The starting design is a 93-residue helical minibinder that lays its second and third helices against a mostly helical face of an Ada DNA repair metal-binding domain-containing protein. All structures and binding outcomes here are computed, not measured.

Target sequence: MLSKTYTLRDARNKPYESSTPGVLGGHRKTKIYGRLDCRGAAQAIARGGYVASRVFFADEPTAIAAGYRPCAVCMPEGYAAWKAVATRRSGRGTPSE

Starting design: PSERERRRLARRVMRKLRRYMRIITEFLNMLKAINRPKYNIDVPVLEFILLLMKGKLAKLEQGASYAQIQEIEAKIDSWFKYFLRLENRVLNQ

The two are predicted to dock like this:
């Protein structure tokens, strides 16, 4: 019998094969990740075209490391944390070295 | 589950969460002190994890249902497992 494998993205945004399905979905072009049941993602899939850019992650830290940001609608706590870190790193008055 | 059982679980999960945050914070401070470009991705990921953990700690302190406490424990354990993999990779370089 063939084993089911799932293509996920690692922390360097590279594909790998896993025996465990991803728990988060993402979009390669927008670099946004979210819940698998996110309503916006479901609507985009139904319209077509979205599926070619759809990727999957094992957890939030992996998605963040891969360069994705949380969906502000379905993952508001993650989005707030991401924005706080992003604001800190791009802050005004960044030292000119 | 009774209110006593809920409070007992909440206290246990809060102790675990505070321990995780302390461990990750100490490691994060070490990476920042080293200040090498190869850790430029690791630092913001750990900062992100700590902010998520801080949010969960606040929820536990304000009060959460038994089911919410169980969900929080599963999430923080998963995030800590990610941290352990990151720590192992860094320390074995």

Along binder helix 2, I41, V45 and I49 cover a nonpolar patch formed by the target's P61, I64 and A65. Binder F48 sits among target E60, I64, G78, A81 and W82, while binder L51 and L52 meet target A81. Binder P44 rests against target R89, and binder E47 and K56 form salt bridges with target R88 and E77, respectively. From helix 3, W79 and Y82 reach target P61, and binder R85 pairs with target D59. Each step makes a substitution in the parent, the best binder so far.

Step 1, F48M, ranks worse than the starting design, which remains the parent. The phenylalanine ring spans two target segments, one carrying E60 and I64 and the other G78, A81 and W82. With methionine, the binder cannot be placed reliably. The new side chain is still hydrophobic, but a flexible thioether probably fills this space less well than a flat, rigid ring.

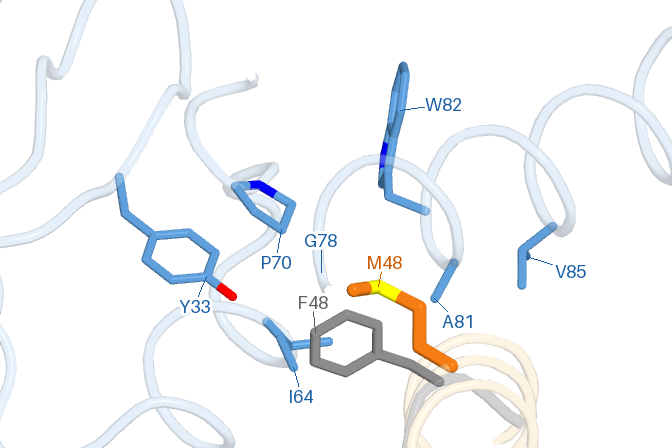
F48M is shown with the old side chain in gray, the new one in orange, and target residues including I64, A81 and W82 in blue. The close-ups each come from a single predicted structure, whose polar contacts are dashed; the text follows the consensus of the predictions, so the two can differ.

Step 2, L51I, ranks better and becomes the parent. Both leucine and isoleucine at this helix 2 position lie against target A81, so the contacts do not explain the gain. Moving the branch closer to the backbone may give a neater fit over the small alanine.

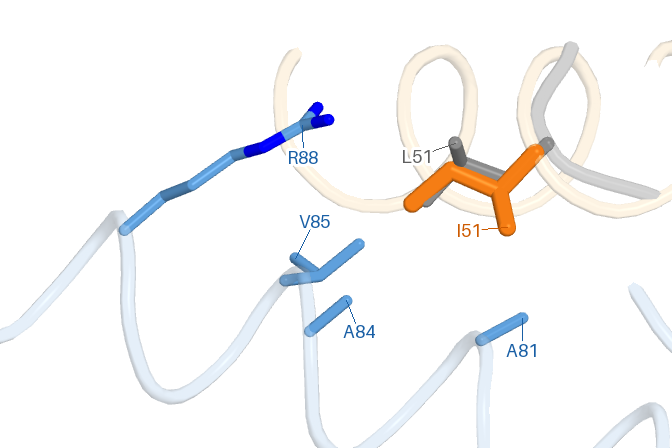
L51I appears beside target A81, A84, V85 and R88.

In step 3, F48G scores far below the parent. Glycine removes the entire side chain that lies between target I64 and W82, and no dependable binding arrangement emerges. The lost nonpolar surface is a likely cause, and glycine's flexibility may also weaken helix 2.

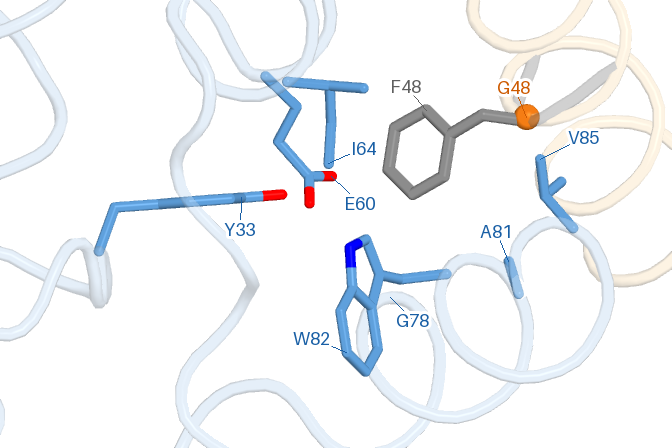
F48G is laid onto the parent's pose, among target residues including I64, G78, A81 and W82.

With F48L in step 4, predicted affinity decreases sharply. The ring's contacts with target I64, A81, W82 and their neighbours give way to an uncertain placement. Leucine is both hydrophobic and comfortable in a helix, which suggests that this site also depends on phenylalanine's size or aromatic shape.

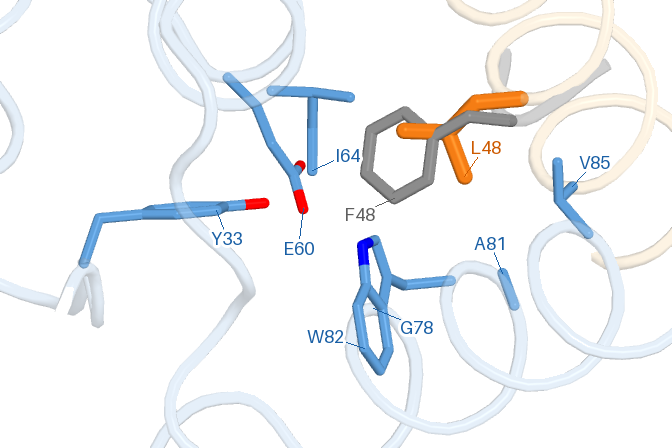
F48L is shown with surrounding target residues, including Y33, I64, A81 and W82.

Step 5, I51T, ranks about level with the parent, so I51 stays. Threonine keeps the contact with target A81. It is smaller and more polar than isoleucine but shares its branch at the beta carbon, so shape may count for more here than hydrophobic bulk.

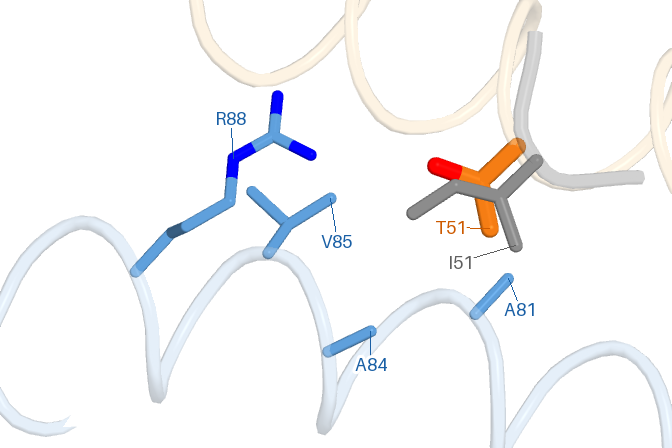
I51T is drawn next to target A81, A84, V85 and R88.

Step 6 makes F48N, which ranks far lower. Where phenylalanine nestles against target I64, A81 and W82, the asparagine variant has no well-defined position. A short polar amide would cover less of this largely nonpolar site and would be costly to bury without hydrogen-bond partners.

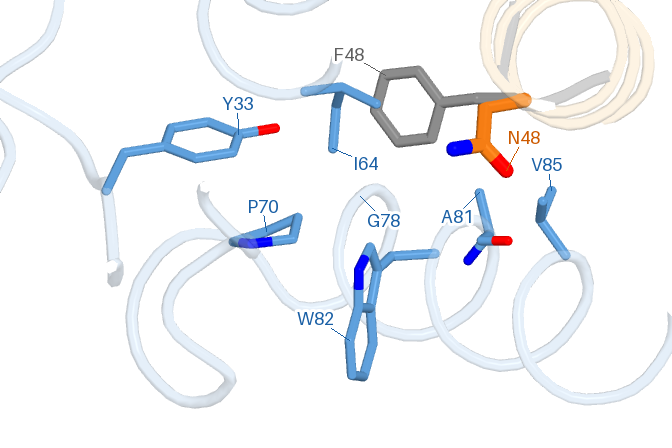
F48N is overlaid on the parent's pose, near target I64, P70, A81 and W82.

I49K, in step 7, scores well below the parent. Isoleucine on helix 2 touches the ring of target P61, and with lysine the modelled complex becomes unreliable. Although target E60 is nearby, any attraction to it apparently fails to make up for putting a charge in place of a nonpolar contact.

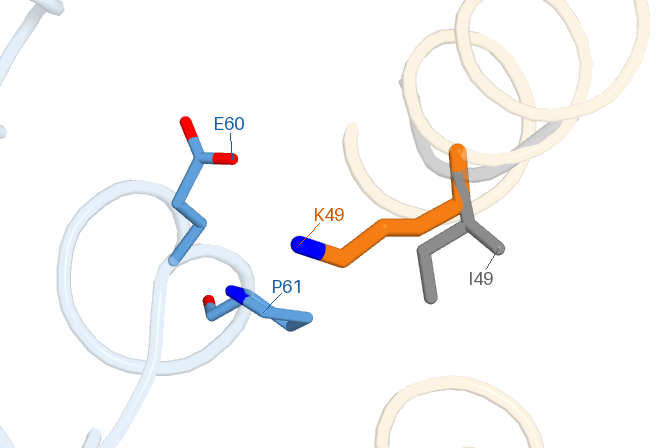
I49K is laid onto the parent's pose beside target E60 and P61.

In step 8, Y82I ranks far worse. The tyrosine extends from helix 3 to target P61, whereas the isoleucine variant finds no convincing seat on the target. Aromatic rings often stack well against proline, and a shorter, branched side chain probably cannot supply the same reach or flat face.

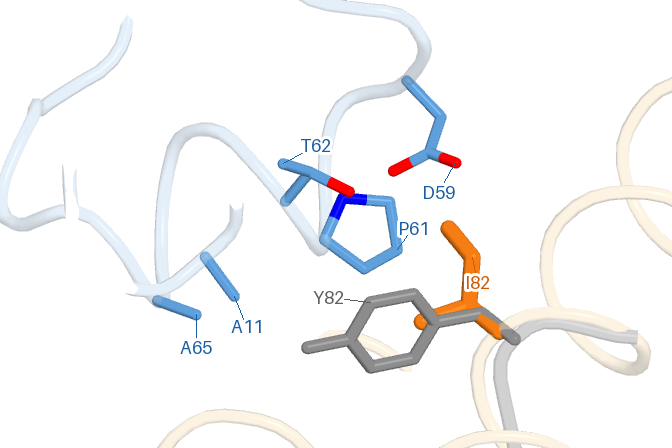
Y82I is superimposed on the parent's pose, with target A11, D59, P61, T62 and A65.

Step 9 introduces P44D, and predicted affinity increases greatly. Proline simply leans on target R89, while aspartate forms salt bridges with target R89 and R92 and also touches target V85. Elsewhere, binder E47 gains a salt bridge to target R92, and binder I51 gains contact with target R88. A carboxylate suits this arginine-rich stretch, and removing proline may also help helix 2 settle, though the two effects cannot be separated here. The parent now carries L51I+P44D.

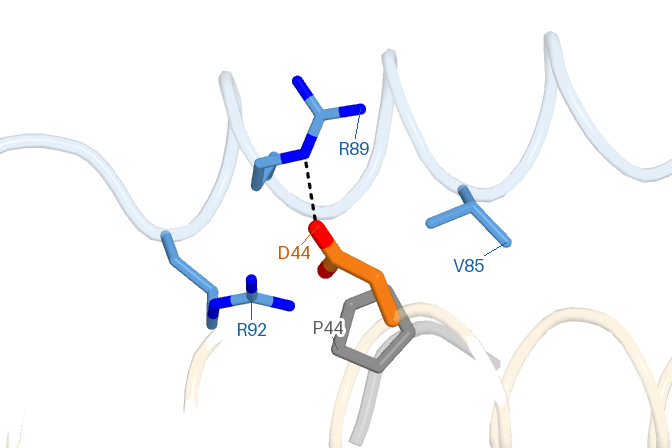
P44D is shown with target V85, R89 and R92.

E87R, in step 10, scores above the parent and is kept. Neither side chain at this helix 3 position makes a lasting contact with the target, and binder V45 loses its contact with target I64, so the interface offers no clear explanation. An effect on the binder's own stability or overall charge is possible. The parent becomes L51I+P44D+E87R.

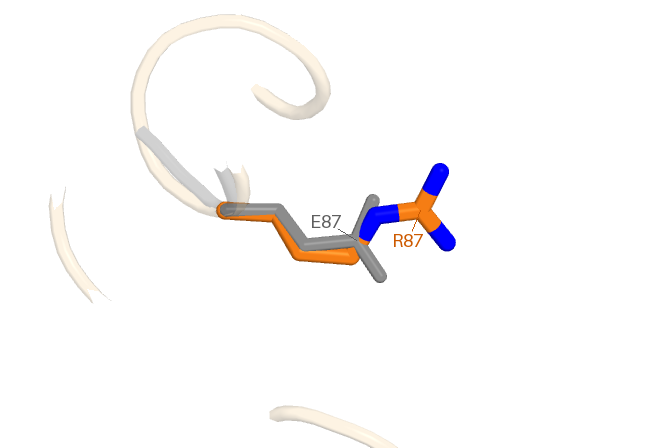
E87R is shown on the binder, with no target residue near enough to draw.

Step 11 applies F48G to this parent, and it ranks far lower. The ring's contacts with target E60, I64, G78, A81 and W82 are removed, and the binder's placement is again uncertain. The salt bridges from binder D44 seem unable to compensate for an empty hydrophobic site.

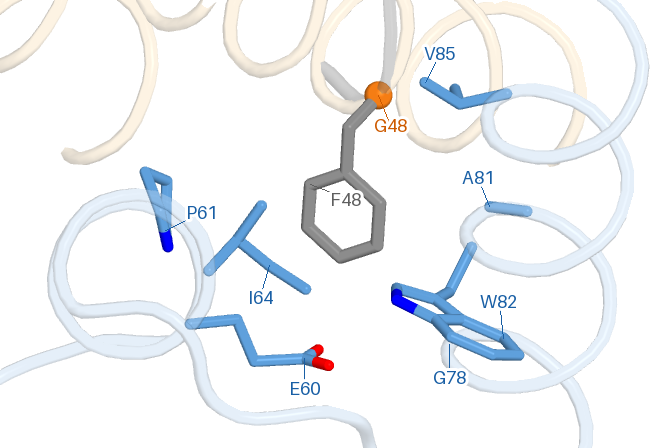
F48G is laid onto the parent's pose, with target residues including P61, I64, A81 and W82.

In step 12, E47Y leaves predicted affinity essentially unchanged and is not adopted. In the current parent, the helix 2 glutamate only grazes target V85 and R88. Tyrosine lies along that arginine and hydrogen-bonds to it. The closer contact brings no clear benefit, perhaps because it comes at the cost of a negative charge near the target's arginines.

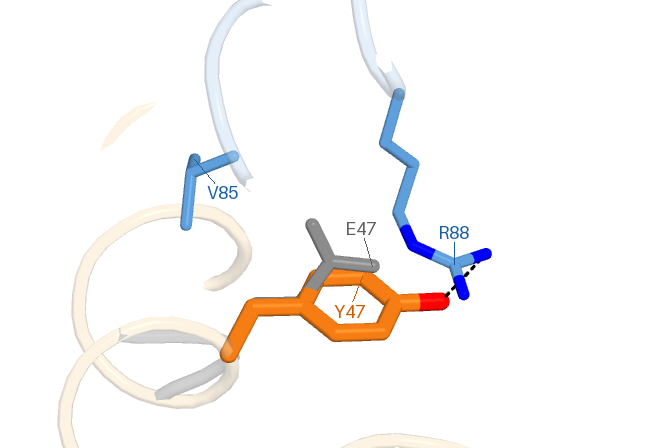
E47Y appears alongside target V85 and R88.

Step 13, V43Q, scores on a par with the parent, and V43 remains. Valine on helix 2 has only a glancing contact with target R92, and glutamine a similarly faint one with target R89. Binder V45 regains its contact with target I64, without evident benefit. Position 43 appears peripheral enough to accept either side chain.

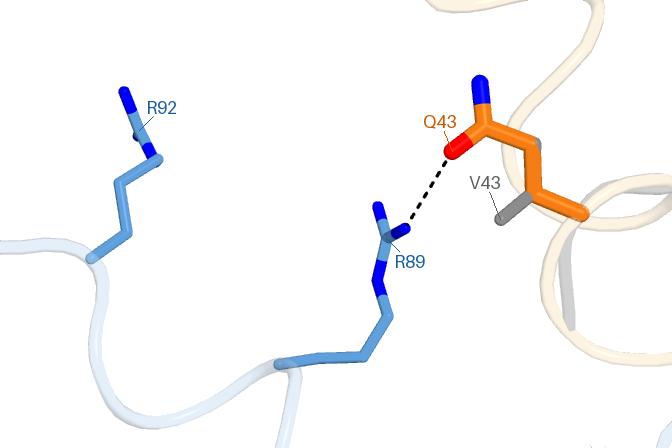
V43Q is drawn near target R89 and R92.

With F48A in step 14, the design ranks far worse. Alanine leaves only a methyl group where the ring reaches target I64 and W82, and no trustworthy complex is predicted. Because alanine favors helices, this result points to the missing ring, more than backbone flexibility, as the likely problem with glycine too.

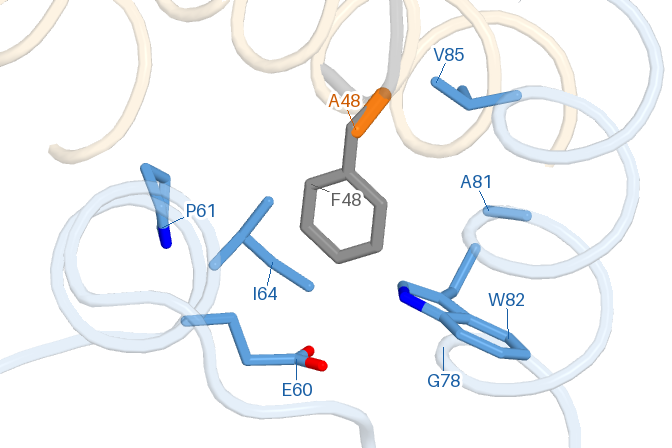
F48A is overlaid on the parent's pose, among target residues including I64, G78, A81 and W82.

W79F, in step 15, ranks about the same, and the parent keeps W79. Phenylalanine preserves the contact from helix 3 to target P61, while binder L52 picks up a contact with target E77. The smaller aromatic ring seems sufficient to cover this side of the proline.

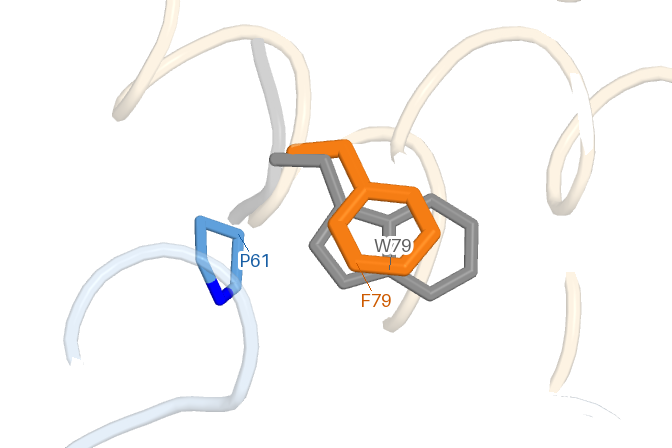
W79F is shown against target P61.

Step 16 makes Y82L, and predicted affinity decreases steeply. In this parent the tyrosine touches both target P61 and T62, but with leucine the binding geometry is unresolved. Leucine suits a helix better than isoleucine does, yet both fare poorly, suggesting a need for tyrosine's ring, reach or hydroxyl. These substitutions do not distinguish among those features.

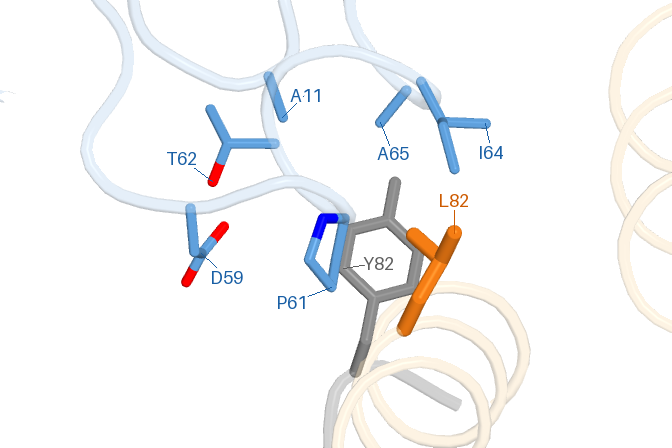
Y82L appears with nearby target residues, including D59, P61, T62 and A65.

In step 17, D44P scores far below the parent, so D44 stays. Restoring the original proline removes the salt bridges to target R89 and R92 and the contact with target V85, leaving the residue simply resting on target R89. This mirrors step 9 and indicates that aspartate's advantage persists with binder R87 present.

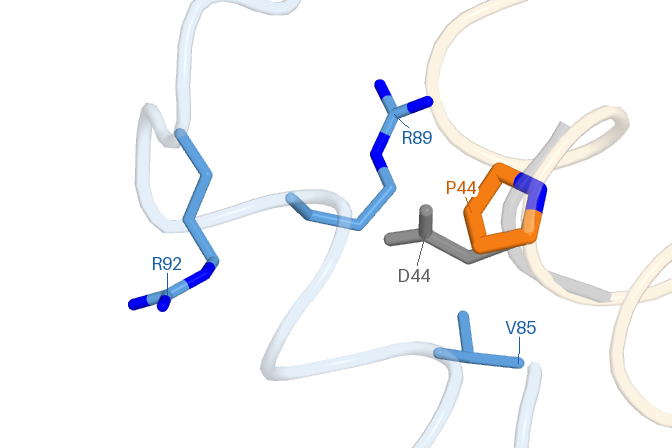
D44P is drawn beside target V85, R89 and R92.

Step 18, R85N, makes no appreciable difference to the ranking and is not carried forward. Binder R85 forms a salt bridge with target D59 in the starting design but only brushes it in this parent. Asparagine has no persistent target contact, so this marginal pairing from helix 3 seems to contribute little.

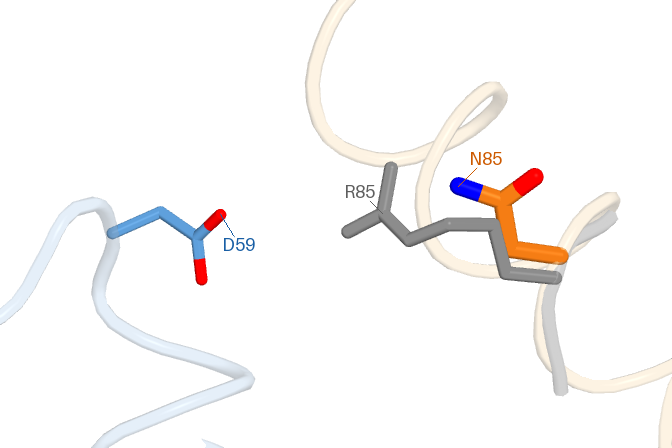
Binder substitution R85N is shown near target D59.

The best design overall is P44D+L51I+E87R. It ranks far better than the starting design, and its interface is predicted with confidence.

Final design: PSERERRRLARRVMRKLRRYMRIITEFLNMLKAINRPKYNIDVDVLEFILILMKGKLAKLEQGASYAQIQEIEAKIDSWFKYFLRLRNRVLNQ

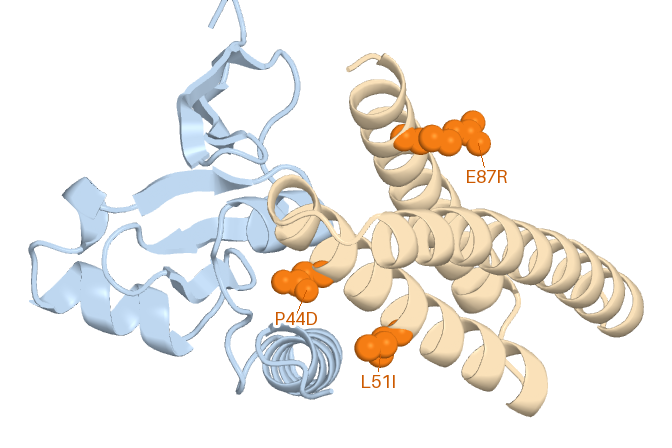
The whole final complex is shown with the target in pale blue, the binder in pale orange, and the side chains of P44D+L51I+E87R as orange spheres.

Against this target, the predictions favor a nonpolar core with aromatic anchors and an acidic residue at its edge. Binder position 48 is best served by phenylalanine, seated among target I64, G78, A81 and W82, since every replacement tried ranks lower, with methionine losing least. Around target P61, the preference is for hydrophobic isoleucine at binder position 49 and tyrosine at 82, with either tryptophan or phenylalanine at 79. Aspartate at binder position 44, facing target R89 and R92, gives the largest predicted gain. A beta-branched residue at 51 suits the contact with target A81, and arginine at 87 helps for reasons the contacts do not reveal. Binder I41, V45, L52 and K56 complete the interface, though their individual contributions are untested.

Binder positions 43, 47 and 85 tolerate the substitutions tried, without improvement. The changes to avoid, on these predictions, are a small, polar or aliphatic residue at 48, lysine at 49, a branched aliphatic residue at 82, and proline at 44.